# Nanobody variants against a Bacillales DUF7660 protein

The target is a DUF7660 domain-containing protein from Bacillales.

Target sequence: MELYGRVENIKSREDLIKFINYFRKDLQSNGAEWKNVTLADYLEAMEAWVTDMDGYYVNNNEIPPKQPSWKIIADILIASSMYE

Starting nanobody (VHH), numbered sequentially along the chain: EVQLVESGGGLVQPGGSLRLSCAASGFSFGLYHMSWVRQAPGKGLEWIGRINTGGTTNYNPSLKSLVTISRDNSKNTLYLQMNSLRAEDTATYYCATYSKFSPRGTFEYWGQGTTVTVSS

This is the structural model for those sequences.
């Protein structure tokens, strides 16, 4: 299952655990495609993305979440690898 | 190297139809929302519409009846179908894109454009 498709199906803590496993492996095998590979860059991107995150949901025709969820954690994690 | 290359422009008579293509390379096409924008001679940019990574479309309300946007992720290609063309549809047509992960929706990449002329 494609990494990004897996995020859309996250509903439980167990789903998040499986996603993180695939996400770690993606860094190892496909890390050249990540825009943020150092911890410092990744955390900077995470801060910026979480600041702006309502726009992500609006741009995908979704309602911005009011409460955290396992899926939202995965959204943050995967977006932080790519957001600049 | 990221590239967006539009094609299919040309001369068409009023009332005619035209299909434009945008071939994409150098990025993960399936992770990008794709848009069409046009610019008539001497005018500003006019947004035509967007197709999301999952295939959901949003259109400029004033153009909605004239255009259909589609994408084929297996071919890394974006399409614009235009029908019932009028002289005021004469413009350069651009594809433009931003990552689905970008909350601001600012276009990251633009094509060079393809010119459509609607004339008798």
């Amino acid at each position: 299952m494609e990494l990004y498709g897996r995020v859309e199906n996250i509903k439980s803590r167990e789903d998040l655990i499986k996603f993180i496993n695939y996400f770690r492996k993606d860094l190892q095998s496909n890390g050249a495609e990540w825009k943020n590979v150092t911890l410092a860059d990744y955390l900077e991107a995470m801060e910026a993305w979480v600041t702006d995150m309502d726009g992500y949901y609006v741009n995908n025709n979704e309602i911005p979440p009011k409460q955290p969820s396992w899926k939202i954690i995965a959204d943050i994690l995967i977006a932080s690898s790519m957001y600049e | 190297e990221v590239q967006l290359v539009e094609s299919g422009g040309g001369l068409v008579q009023p009332g005619g139809s035209l299909r434009l293509s945008c071939a994409a390379s150098g990025f993960s096409f399936g992770l990008y929302h794709m848009s069409w924008v046009r610019q008539a001679p001497g005018k500003g940019l006019e947004w035509i519409g967007r197709i999301n990574t999952g295939g959901t479309t949003n259109y400029n309300p004033s153009l909605k009846s004239l255009v259909t946007i589609s994408r084929d992720n297996s071919k890394n290609t974006l399409y614009l179908q235009m029908n019932s063309l009028r002289a005021e549809d004469t413009a350069t047509y651009y594809c433009a894109t931003y990552s689905k992960f970008s909350p601001r929706g600012t276009f990251e990449y633009w094509g060079q454009g393809t010119t459509v002329t609607v004339s008798s």

All structures and outcomes here are computed, and none comes from a measurement.

Step 1. P103Q replaces a CDR3 proline that nestles among the target's Trp49, Asp52, Gly55, Tyr56 and Tyr83, with a backbone hydrogen bond to target Asn59. For this variant, we'd expect binding to be far weaker than that of the starting design, which remains the current lead. The variant cannot be placed reliably on the target. A likely reason is that this largely aromatic pocket suits a compact, rigid ring better than a long, flexible amide.

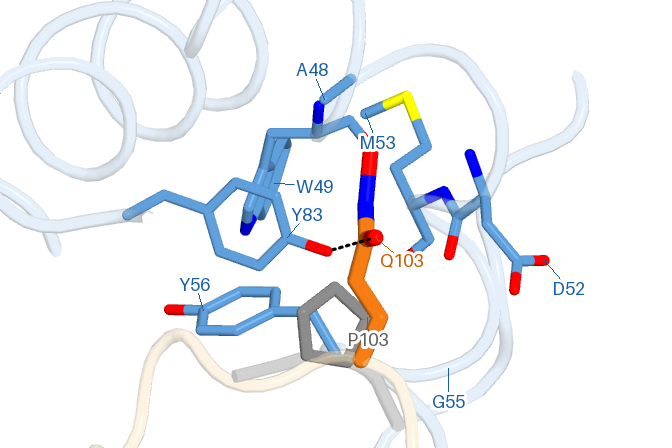
P103Q, with the old side chain in gray, the new one in orange and target residues, including Trp49, Asp52, Tyr56 and Tyr83, in blue. These views use one predicted model apiece and draw its polar contacts as dashes; the text counts only contacts that most of the models share.

Step 2. L31D puts an aspartate in CDR1, where the leucine rests against target Tyr4. The read on this mutation is a probable loss in predicted affinity, so Leu31 stays. No dependable binding arrangement emerges. Aspartate presumably offers the tyrosine ring too little nonpolar surface, and it may also be repelled by nearby target Glu2.

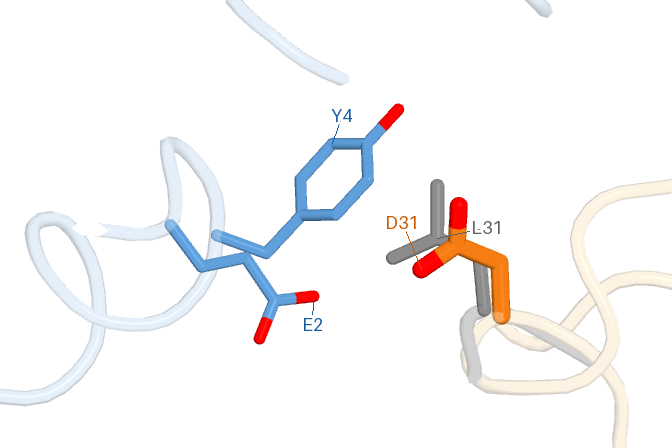
L31D beside target Glu2 and Tyr4.

Step 3. Y98A shortens a CDR3 tyrosine that only grazes target Asn59. The takeaway is that predicted binding deteriorates, and the tyrosine is kept. The variant's position on the target is uncertain, and so light a contact does not explain the loss. The ring may help support the shape of CDR3 in a way that a methyl group cannot.

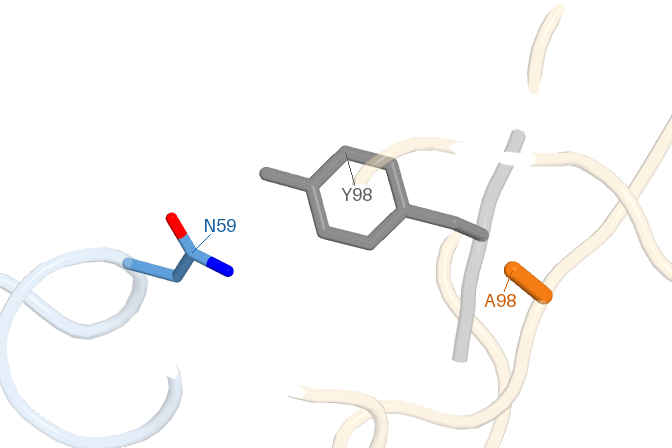
Y98A beside target Asn59.

Step 4. G30R adds a long, positive side chain to CDR1, at a glycine with no consistent target contact. The predicted affinity is an improvement over the current lead, and G30R is carried forward. Arg30 forms a salt bridge with target Glu2. Elsewhere, binder Asn52 exchanges its hydrogen bond to the backbone of target Asn59 for one to target Asn61. The gain probably comes from reaching an acidic side chain that glycine leaves unused.

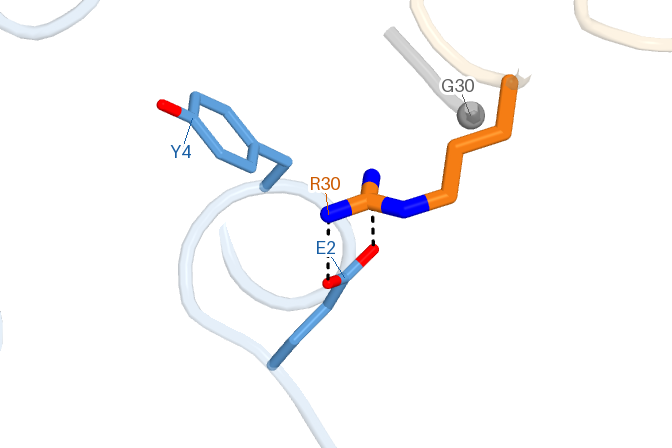
G30R with target Glu2 and Tyr4.

Step 5. H33D changes a CDR1 histidine that brushes target Asn59 and Asn60. The binder bearing H33D is predicted to engage the target far less tightly than the current lead does, so the mutation is dropped. Its contacts cannot be assigned with confidence. Aspartate may be a poor substitute because it lacks the flat ring that histidine presents to these asparagines, and burying its charge could add to the cost.

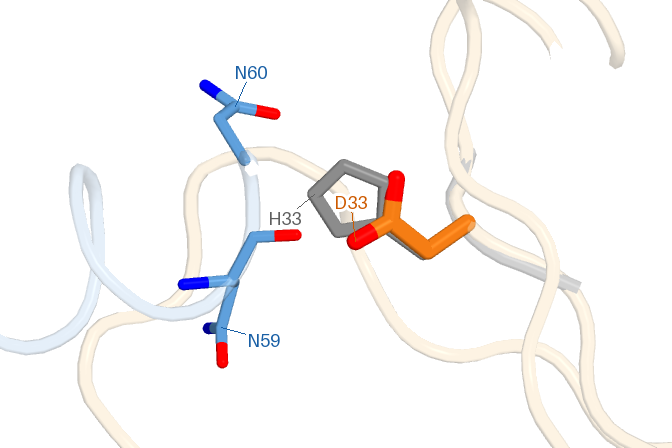
H33D laid onto the earlier design's pose, with target Asn59 and Asn60.

Step 6. Y98E places a glutamate at binder Tyr98, which in the current lead lies against target Asn59. Judged against that lead, Y98E confers greatly diminished binding in the prediction, and Tyr98 stays. The complex has no well-defined arrangement. As with alanine, the missing ring is a plausible cause, here perhaps compounded by a charge in a partly enclosed position.

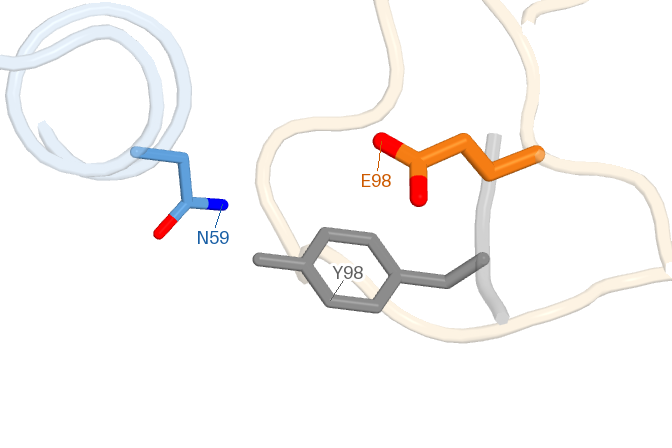
Y98E next to target Asn59.

Step 7. K100I swaps a CDR3 lysine for a branched, nonpolar residue. The lysine makes only glancing contact with target Tyr56 in the current lead, although it forms a salt bridge with target Glu8 in the starting design. We'd expect this variant to bind much more weakly than the current lead, so the lysine is retained. No trustworthy placement is found. Isoleucine cannot complement Glu8, and its branching near the backbone may also disturb the loop.

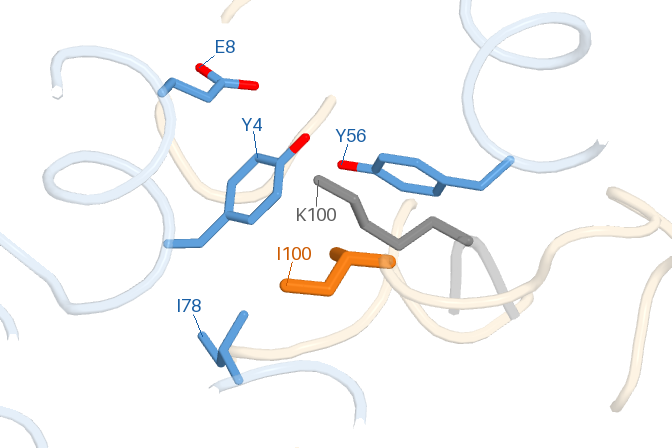
K100I among target Tyr4, Glu8, Tyr56 and Ile78.

Step 8. P103N puts a short amide where the binder's proline sits against target Trp49, Asp52, Gly55, Tyr56 and Tyr83. The read here is a probable loss in computed affinity, and the proline stays. Asn103 keeps the backbone hydrogen bond to target Asn59 and the packing against Asp52, and it hydrogen bonds to the Trp49 side chain and the backbones of Trp49 and Asp52. It no longer packs against the pocket's aromatic rings. Binder Phe101 and Ser102 gain contacts with target Ile78 and Asn59 respectively, while binder Asn52 and Thr56 lose theirs with target Asn61, as does binder Tyr98 with Asn59. The new hydrogen bonds apparently do not make up for proline's fit and rigidity.

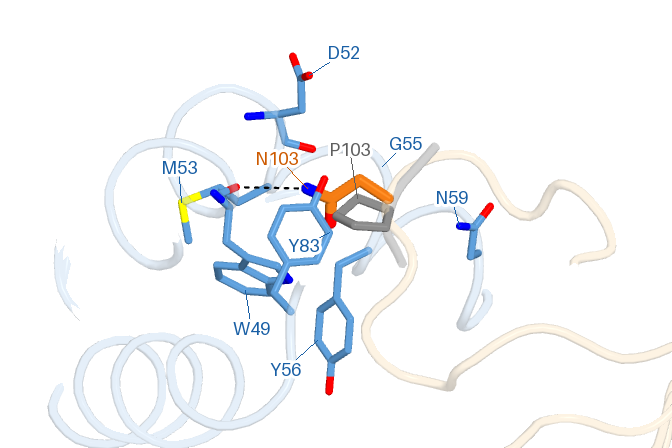
P103N with target residues including Trp49, Asp52, Tyr56, Asn59 and Tyr83.

Step 9. R50K exchanges one positive residue for another in CDR2, where the arginine only skims target Asn59 and Asn61 in the current lead. The takeaway is that modelled binding improves, and R50K joins G30R in the lead. Lys50 donates a hydrogen bond to the backbone of Asn59, and binder His33 now settles against that same residue. Since the charge is unchanged, the benefit is probably geometric, with lysine's small tip fitting more easily than arginine's broad one.

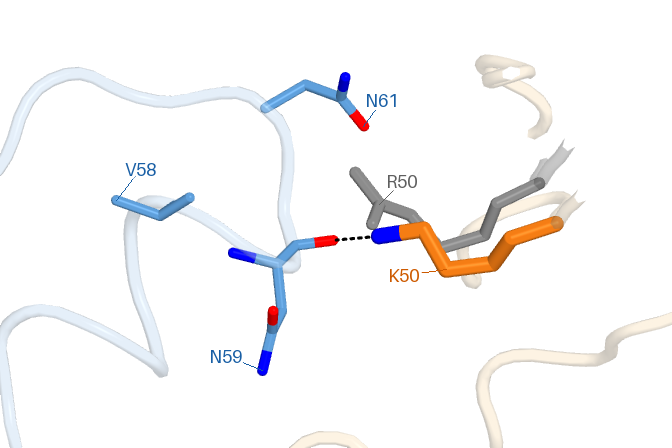
R50K near target Val58, Asn59 and Asn61.

Step 10. S102E introduces a negative charge in CDR3, at a serine in marginal contact with target Asn59 and Tyr83. The computed affinity is an improvement over the current lead, so S102E is carried forward too. Glu102 hydrogen bonds to Asn59 through its backbone. Binder Arg104 gives up its salt bridge with target Asp52 and instead lies against target Tyr83 and hydrogen bonds to it, while binder Phe101 loses its packing with target Met82. Serine can make the same backbone bond, so the contacts do not fully explain the gain. Glutamate may act indirectly, by shifting how the loop sits.

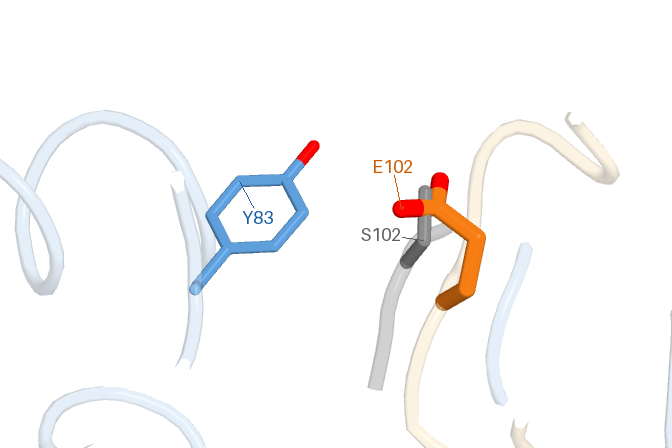
S102E beside target Tyr83.

Step 11. N52V puts a valine in CDR2, where the asparagine hydrogen bonds to target Asn61 and to the backbone of target Asn60. The binder bearing N52V is expected to hold the target less tightly than the current lead does, and Asn52 is kept. Val52 leans on Asn60, and binder Thr56 switches from packing against Asn61 to hydrogen bonding with it. Valine's side chain cannot form hydrogen bonds, which probably makes it a poorer match for this polar stretch.

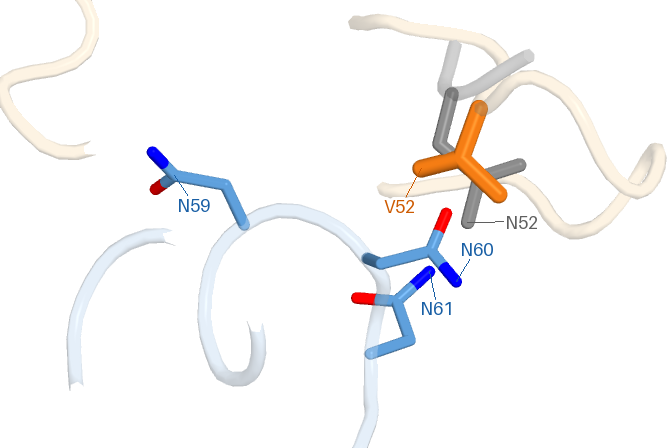
N52V with target Asn59, Asn60 and Asn61.

Step 12. H33Q substitutes glutamine for binder His33, which now rests on both Asn59 and Asn60 of the target. Judged against the current lead, H33Q is predicted to confer sharply diminished binding, and it is set aside. Where this variant would sit is unresolved. A neutral amide fares badly just as aspartate does, which suggests that the ring's shape matters and that charge alone does not account for the H33D result.

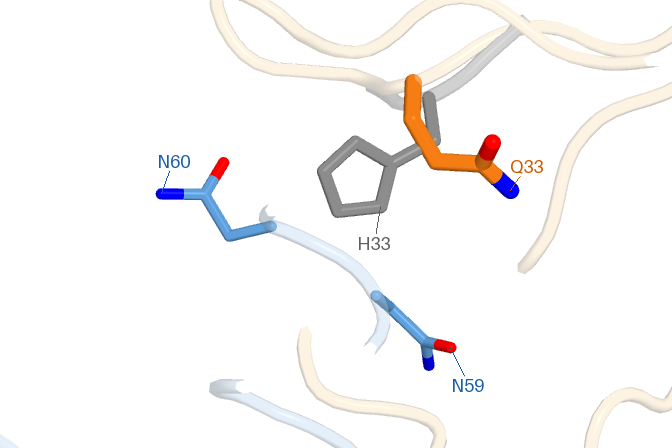
H33Q superimposed on the earlier design's pose, beside target Asn59 and Asn60.

Step 13. G105R places an arginine at a CDR3 glycine that lightly touches target Asn59. For this variant, we'd expect binding to be far weaker than the current lead's, so the glycine stays. Arg105 lies along Asn59 and hydrogen bonds to it. Binder His33 and the backbone of binder Lys100 gain hydrogen bonds to target Asn60, and binder Glu108 gains a salt bridge with target Lys35. However, His33 loses its packing against Asn59 and Asn60, and binder Asn52 loses its bond to the Asn60 backbone. The added bulk seems to displace a better arrangement, and the loop may also need glycine's backbone freedom.

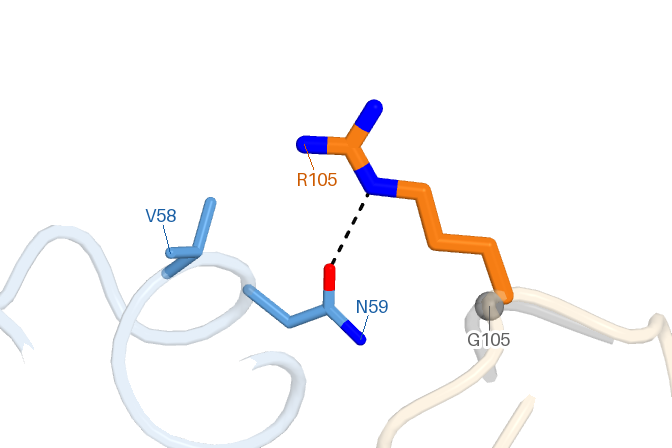
G105R near target Val58 and Asn59.

Step 14. R104Y replaces the CDR3 arginine that rests against target Tyr83 and hydrogen bonds to it. The read on R104Y is a probable large loss in predicted affinity, and Arg104 is retained. Tyr104 instead packs against and hydrogen bonds to target Asp52. Binder Phe101 regains target Met82, but binder Pro103 loses its packing with target Trp49 and Tyr56, as does binder His33 with target Asn60. Accommodating the stiff ring may pull the neighboring proline partly out of its pocket.

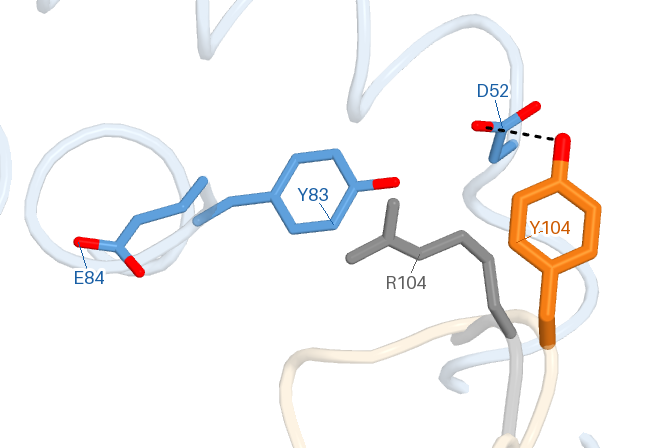
R104Y with target Asp52, Tyr83 and Glu84.

Step 15. N52Y brings a large aromatic residue to binder Asn52, the hydrogen-bond partner of target Asn61 and the Asn60 backbone. The takeaway is that predicted binding deteriorates severely, and the lead is unchanged. No reliable picture of the new contacts is available. Like valine, tyrosine removes the amide, and its size may additionally crowd the target's asparagines, which would fit the larger loss.

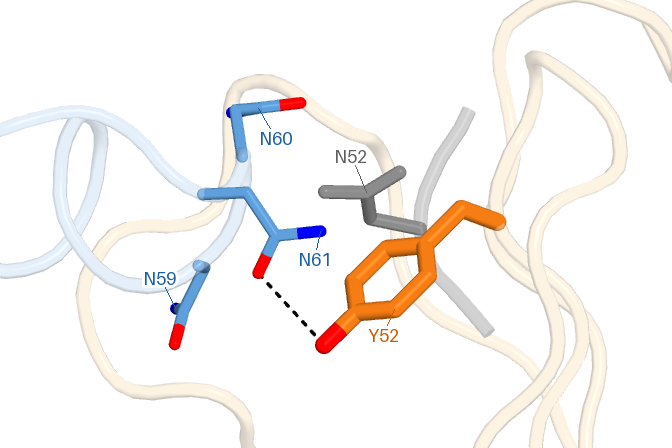
N52Y alongside target Asn59, Asn60 and Asn61.

Step 16. Y98R puts a positive side chain where binder Tyr98 lies against target Asn59. The predicted affinity shows a steep decline from the current lead, so the tyrosine stays. The variant has no convincing placement on the target. With small, acidic and basic replacements all disfavored, the simplest inference is that this position depends on a bulky, uncharged ring.

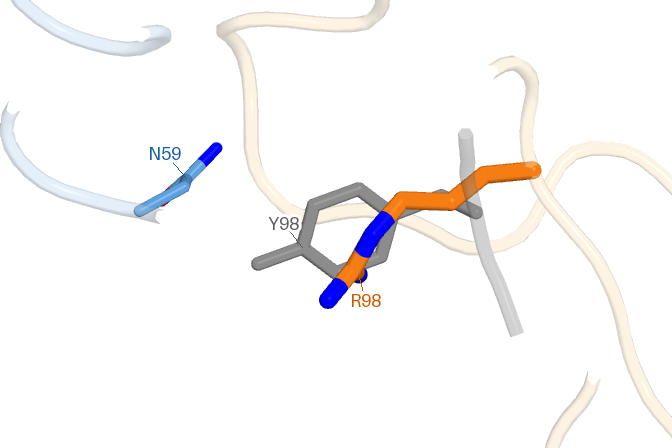
Y98R with target Asn59.

Step 17. P103Q is now made in the lead carrying G30R, R50K and S102E, where the proline still sits among target Trp49, Asp52, Gly55, Tyr56 and Tyr83. This binder is predicted to engage the target far less tightly than the current lead does, and the proline is kept. Gln103 packs against Trp49, Asp52, Gly55 and Tyr56, hydrogen bonds to Tyr83 and the backbones of Trp49 and Asp52, and keeps the backbone bond to target Asn59. Binder Arg104 loses its hold on Tyr83, while binder Phe101 regains target Met82. Plentiful contacts can mislead: burying an amide and loosening the loop probably cost more than these bonds return.

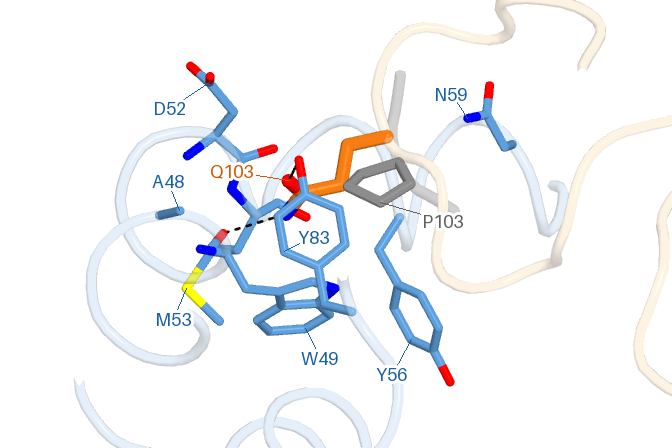
P103Q among target residues including Trp49, Asp52, Tyr56, Asn59 and Tyr83.

Step 18. P103H places a histidine at the same binder proline, in the pocket lined by target Trp49, Tyr56 and Tyr83. Judged against the current lead, P103H confers much poorer modelled binding and is not kept. Its bound arrangement is uncertain. Histidine has a ring, but it is larger and more polar than proline's and does not constrain the backbone, so it likely shares the drawbacks of the amides.

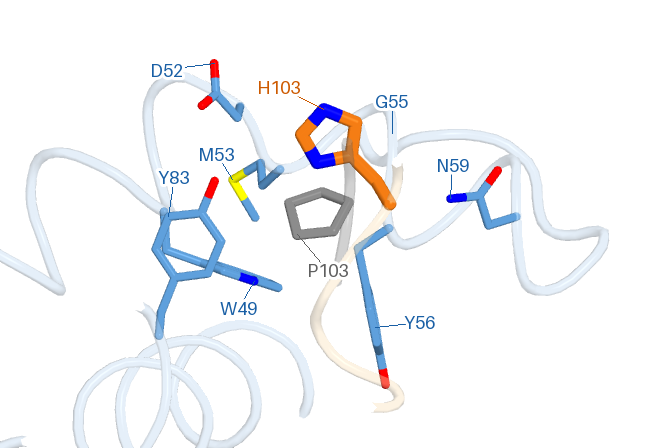
P103H with target residues including Trp49, Asp52, Gly55, Tyr56 and Tyr83.

The best design overall carries G30R, R50K and S102E. It is predicted to bind far better than the starting design, and its interface is modelled with confidence.

Final sequence: EVQLVESGGGLVQPGGSLRLSCAASGFSFRLYHMSWVRQAPGKGLEWIGKINTGGTTNYNPSLKSLVTISRDNSKNTLYLQMNSLRAEDTATYYCATYSKFEPRGTFEYWGQGTTVTVSS

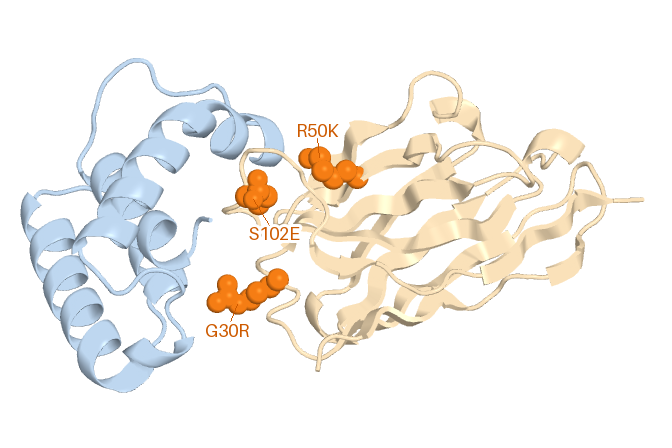
The whole final complex, with the target in pale blue, the binder in pale orange and the side chains that differ from the start as orange spheres.

The predictions favor a binder whose CDR3 fits closely against the target's aromatic surface. Binder Pro103 fills the pocket around target Trp49, Tyr56 and Tyr83, while binder Phe101, which is never varied, lies against target Tyr4, Tyr56 and Ile78. Around them, the preferred binder residues are glutamate at 102, arginine at 104 against target Tyr83, and glycine at 105. Near the target's N-terminus, the predictions favor positive side chains at binder positions 30 and 100, paired with target Glu2 and Glu8, and a nonpolar leucine at 31 against target Tyr4.

The target's Asn59, Asn60 and Asn61 are best matched, in these models, by rings to lie against and well-placed hydrogen bonds. Binder His33 and Tyr98 supply the rings, and binder Lys50 and Asn52 supply hydrogen bonds, supported by Thr53 and Asn58. The predictions disfavor polar replacements for the binder's Pro103, loss of the rings at 33 and 98, an acid at 31, nonpolar or bulky residues at 52, isoleucine at 100, tyrosine at 104 and a large side chain at 105, even where such a change adds hydrogen bonds of its own.